Student: The target is an RNA 2',3'-cyclic phosphodiesterase from Bacillaceae: MGHHPHYFIGIPIPEELRNWLSSWQEEISNAAMYKTWTNEEDFHITLKFLGGMNTATFNRVAELIDNLEPPEVFFTEIGDLGFFGKKSQPRVVWAGVDPSPSLLGLQNQIEEKLSELGVEQDHRPYKPHITLAKKWADLDSSLSSREDLKQNLPGPNTQRMLIDEFHIYQIEPQKEVKYKPVLTKNLKE

The starting minibinder has 64 residues: MSGYSKYELAFAMSVVEEHPGESLEEVEKRFRQALGEEEDDPVDPDDMALIHYAFEEYQRRKAQ

How does it sit?

Tutor: Its third helix lies against target H3, H6, F8 and F49. Acidic residues in that helix and the preceding loop pair with target R91, K134 and K178. All structures and binding outcomes here are computed, not measured.

Student: What do the binder mutations S5D, G36N, E39D and M48V do? Only M48 has a firm contact, with target F49.

Tutor: Predicted binding is about level, so the starting design remains the incumbent. Valine still meets F49, suggesting a smaller hydrophobic residue can serve.

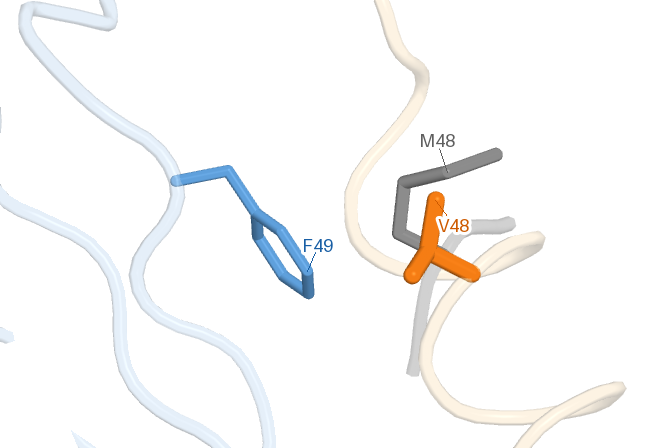
M48V beside target F49, with the old side chain gray, the new orange and target residues blue. Throughout, dashed lines are the polar contacts of just the one model drawn; the description keeps to bonds found in a majority of the models.

Student: And D41E? The aspartate rests on target F84 and pairs with target R91.

Tutor: It is predicted to boost binding and becomes the incumbent. Glutamate keeps both contacts and adds a backbone hydrogen bond to target R124. Binder D40 gains a salt bridge to target K127, though binder E37 loses its own to R91. The extra reach may let the loop settle better.

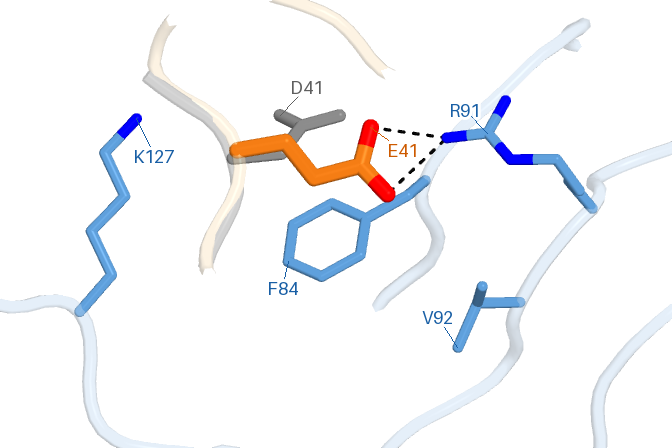
D41E with target F84, R91, V92 and K127.

Student: What about D40E, where aspartate holds target K127 by a salt bridge and a backbone hydrogen bond?

Tutor: Computed binding hardly moves, and D40 stays. Glutamate keeps only the backbone bond, so that bridge seems dispensable.

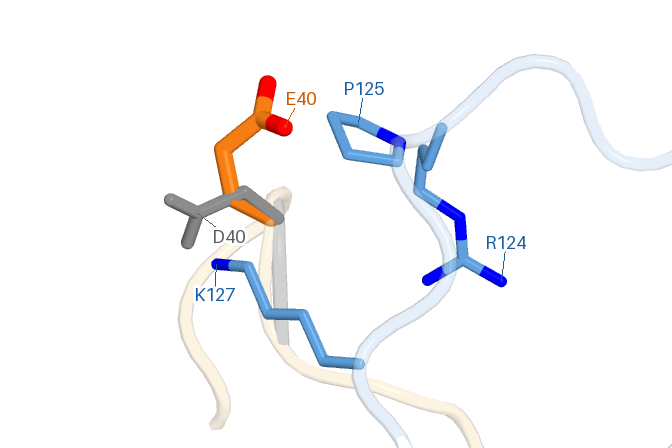
D40E with target R124, P125 and K127.

Student: Suppose D40A, D46T, M48S and E56P come together? On the target, the old residues respectively contact K127; K134, K178 and Y179; F49; and H3 and H6.

Tutor: Predicted binding is far weaker, and the variant is dropped. No reliable bound arrangement emerges. Lost charge pairs, lost hydrophobic packing or proline within a helix could each contribute.

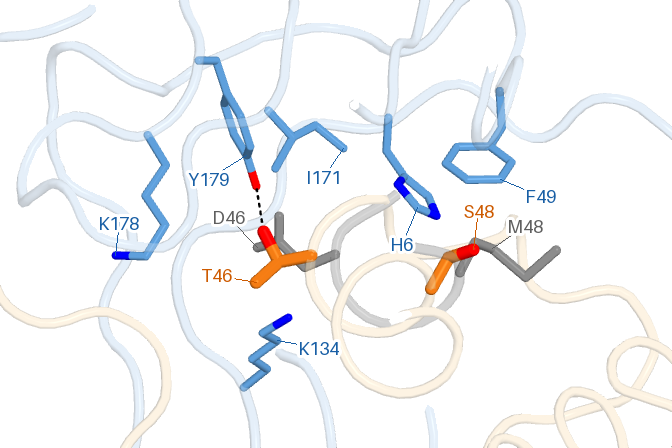
D46T and M48S with target F49, K134, K178 and Y179.

Student: How about V43K with E56K? V43 grazes target F49 and R124, while E56 hydrogen-bonds to target H3 and H6.

Tutor: By the score it roughly ties, leaving the incumbent in place. K43 lies against R124 despite their like charges, and K56 touches H3 without the hydrogen bonds, which may therefore matter little.

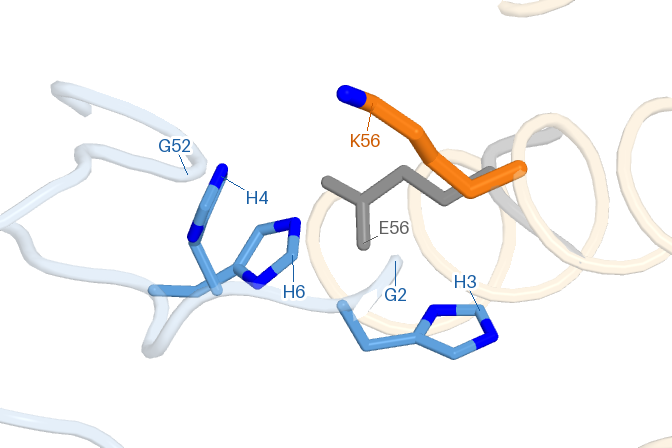
E56K with target H3 and H6.

Student: And V43A with H52E? V43 has those glancing contacts, and H52 leans on target H6 and F49.

Tutor: Computed binding goes up, and both mutations are kept. A43 has no lasting contact. E52 preserves the packing and hydrogen-bonds to the backbone of target G52, while binder A49 gains contact with F49. The new bond plausibly helps, but neither mutation is tested alone.

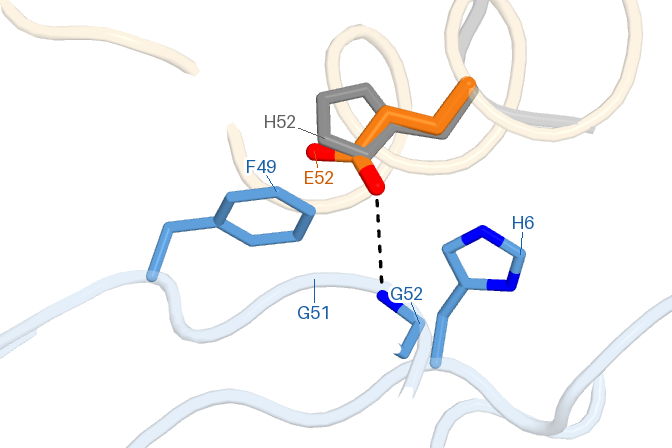
H52E with target H6, F49, G51 and G52.

Student: What does E56V do, given glutamate's hydrogen bonds to target H3 and H6?

Tutor: It leaves predicted binding essentially unchanged, so the incumbent stands. Valine settles against target M1 and H3, perhaps trading polar contacts for comparable packing.

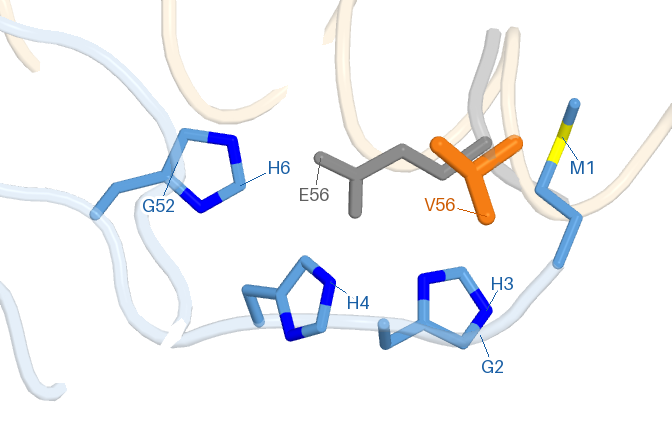
E56V with target M1, H3 and H6.

Student: And E8D, in the first helix? E8 forms a salt bridge with target K135.

Tutor: This variant is predicted to bind far better and takes over. The bridge persists, and binder E56 gains a hydrogen bond to the backbone of target H4. A shorter acid may hold the lysine with less flexibility, though the contacts hardly explain so large a gain.

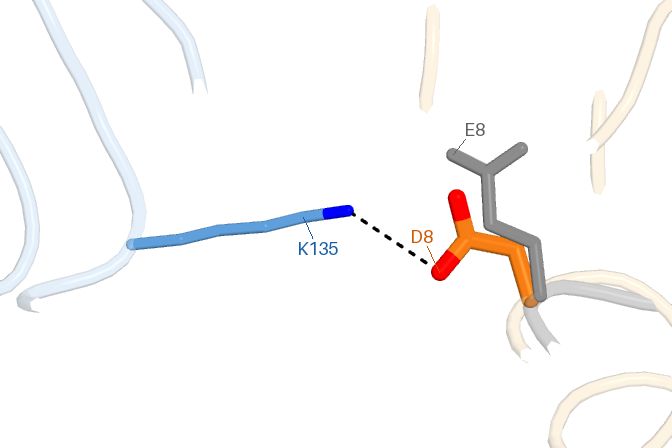
E8D with target K135.

Student: What of Y4F and E28R? Y4 sits on target P173, and E28 has no stable partner.

Tutor: The pair is predicted to diminish binding and is set aside. F4 still meets P173 and R28 reaches target F49, but binder E52 leaves F49 and binder E56 loses contacts with target H3 and H4. Those shifts might be responsible.

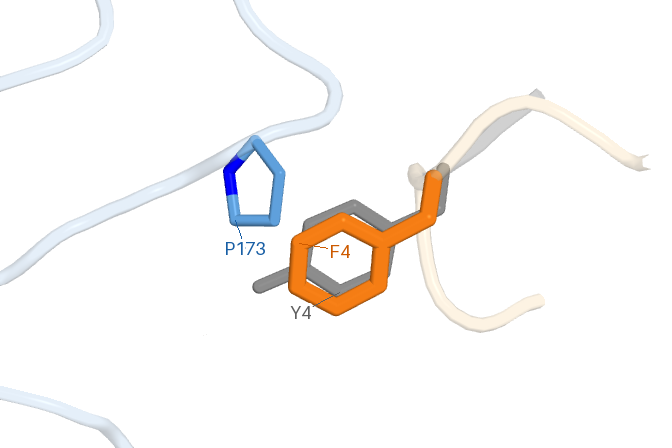
Y4F with target P173.

Student: How do E37F, E39R, Y53R and A63I fare? E37 brushes target R91, E39 has a backbone hydrogen bond to target R124, Y53 rests on target H3, and A63 is free.

Tutor: Computed binding goes down sharply, so none is kept. F37 meets R91 and R53 hydrogen-bonds to H3, but R39 loses R124, and binder E56 loses several contacts. Removing acids and adding arginines probably suits this basic surface poorly.

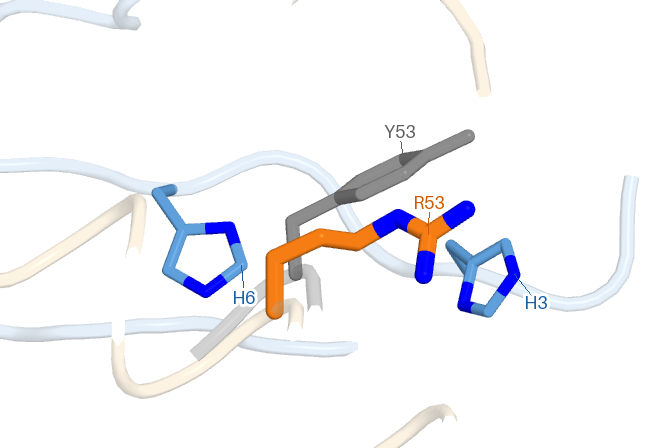
Y53R with target H3 and H6.

Student: And Y4F with E56V? Y4 touches target P173, and E56 bonds to target H3, H4 and H6.

Tutor: Predicted binding holds steady, as does the incumbent. F4 keeps P173, and V56 lies along target M1, G2 and H3. The tyrosine hydroxyl looks unnecessary.

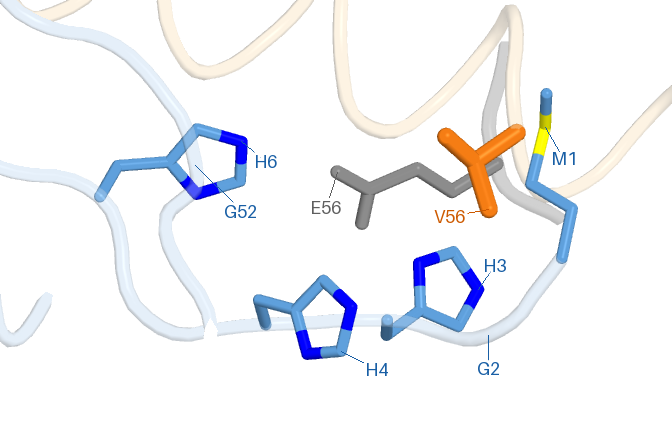
E56V with target M1, G2, H3 and H6.

Student: What if Y4F accompanies M48W? The old residues contact target P173 and F49, respectively.

Tutor: That variant is far inferior by the score and is discarded, with no dependable placement on the target. Since Y4F is tolerated alongside E56V, the likelier cause is tryptophan's bulk beside F49.

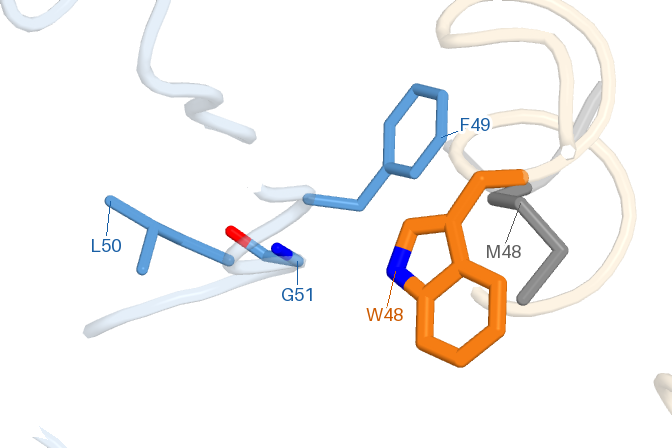
M48W with target F49, L50 and G51.

Student: What about E28R, E37V, D47E and E56V? E28 and D47 lack steady partners, E37 skims target R91, and E56 bonds to target H3, H4 and H6.

Tutor: Predicted binding is stronger, and all four enter the incumbent. V37 packs against R91, and V56 against target G2 and H3, while R28 and E47 only graze target F49 and R91, respectively. Valine may suit the nonpolar stem of R91, but credit is unclear: E56V alone is neutral, and E28R also appears in a losing pair.

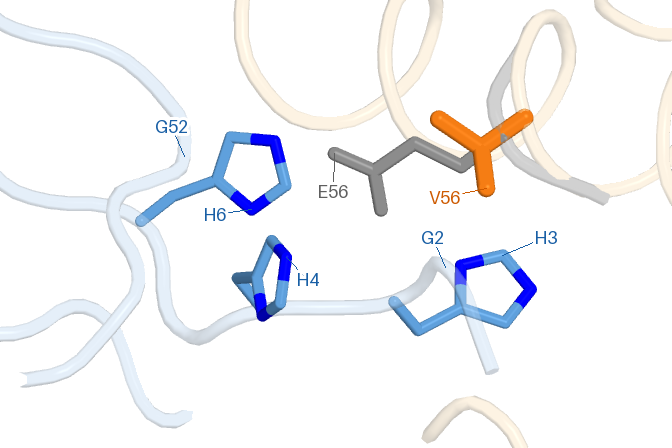
E56V with target G2, H3 and H6.

Student: And R28H, V37E, A49S and R60I? V37 contacts target R91, and A49 target H6 and F49. R28 brushes target F49, and R60 target M1 and H3.

Tutor: Computed binding is much the same, so none carries forward. S49 adds hydrogen bonds to H6 and I60 meets target G2, while E37 loosens from R91 and H28 has no partner. Gains and losses may cancel.

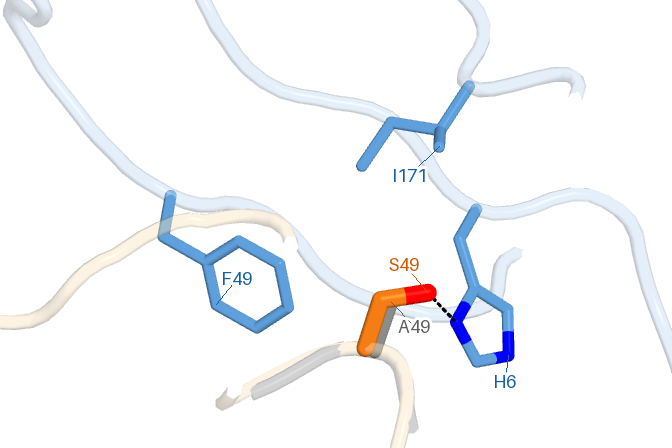
A49S with target H6, F49 and I171.

Student: Does L24Y matter? L24, in the second helix, makes no lasting target contact.

Tutor: The variant is comparable by the score and is not adopted. Tyrosine also stays clear of the target, which probably explains this, although binder R28 gains a salt bridge to target E120.

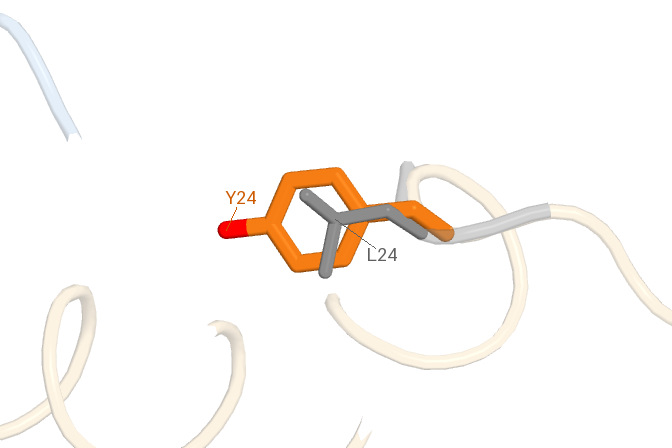
L24Y, with no target residue near enough to draw.

Student: And G3S with D8G? G3 lightly touches target P173 and Q174, and D8 pairs with target K135.

Tutor: This variant is predicted to bind worse, so the incumbent stays. S3 rests on P173, but G8 loses K135. The missing salt bridge is a likely cause, and glycine may also loosen the helix.

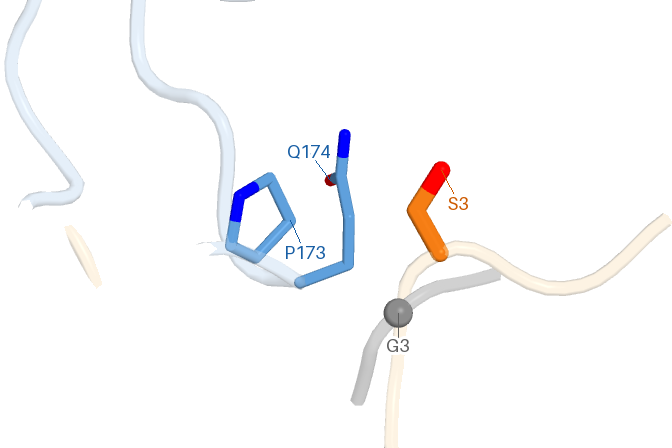
G3S with target P173 and Q174.

Student: Which design comes out best?

Tutor: The one carrying E8D, E28R, E37V, D41E, V43A, D47E, H52E and E56V: MSGYSKYDLAFAMSVVEEHPGESLEEVRKRFRQALGVEEDEPADPDEMALIEYAFVEYQRRKAQ

It is predicted to bind far better than the start, with a confidently modelled interface.

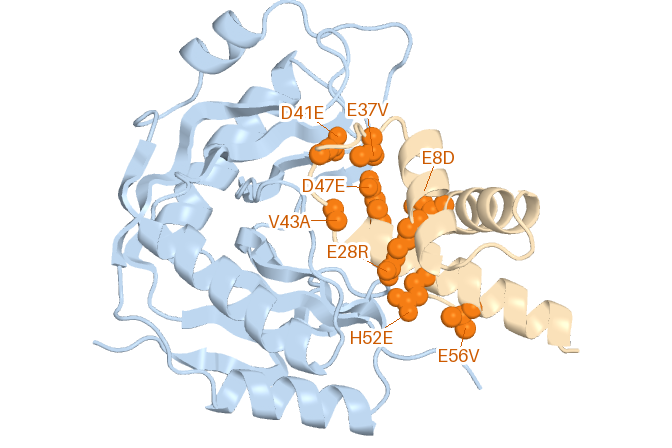
The final complex, with the target pale blue, the binder pale orange and side chains that differ from the start as orange spheres.

Student: So what does this target want from a binder?

Tutor: The predictions favor acids of suitable length facing its basic residues. The clearest evidence is for aspartate at binder position 8, facing target K135, and glutamate at 41, facing target R91 and F84. Binder D44 and D46 pair with target K134, and binder P42 and P45 supply packing against target aromatic rings, though none of these four is tested alone.

The predictions also favor a modest hydrophobic residue at 48 beside target F49 and, on evidence from combined mutations, glutamate at 52 and valine at 37. Position 56 accepts glutamate, lysine or valine. They argue against glycine at 8, tryptophan at 48, and combinations that strip interface acids while adding arginines or a proline within the third helix.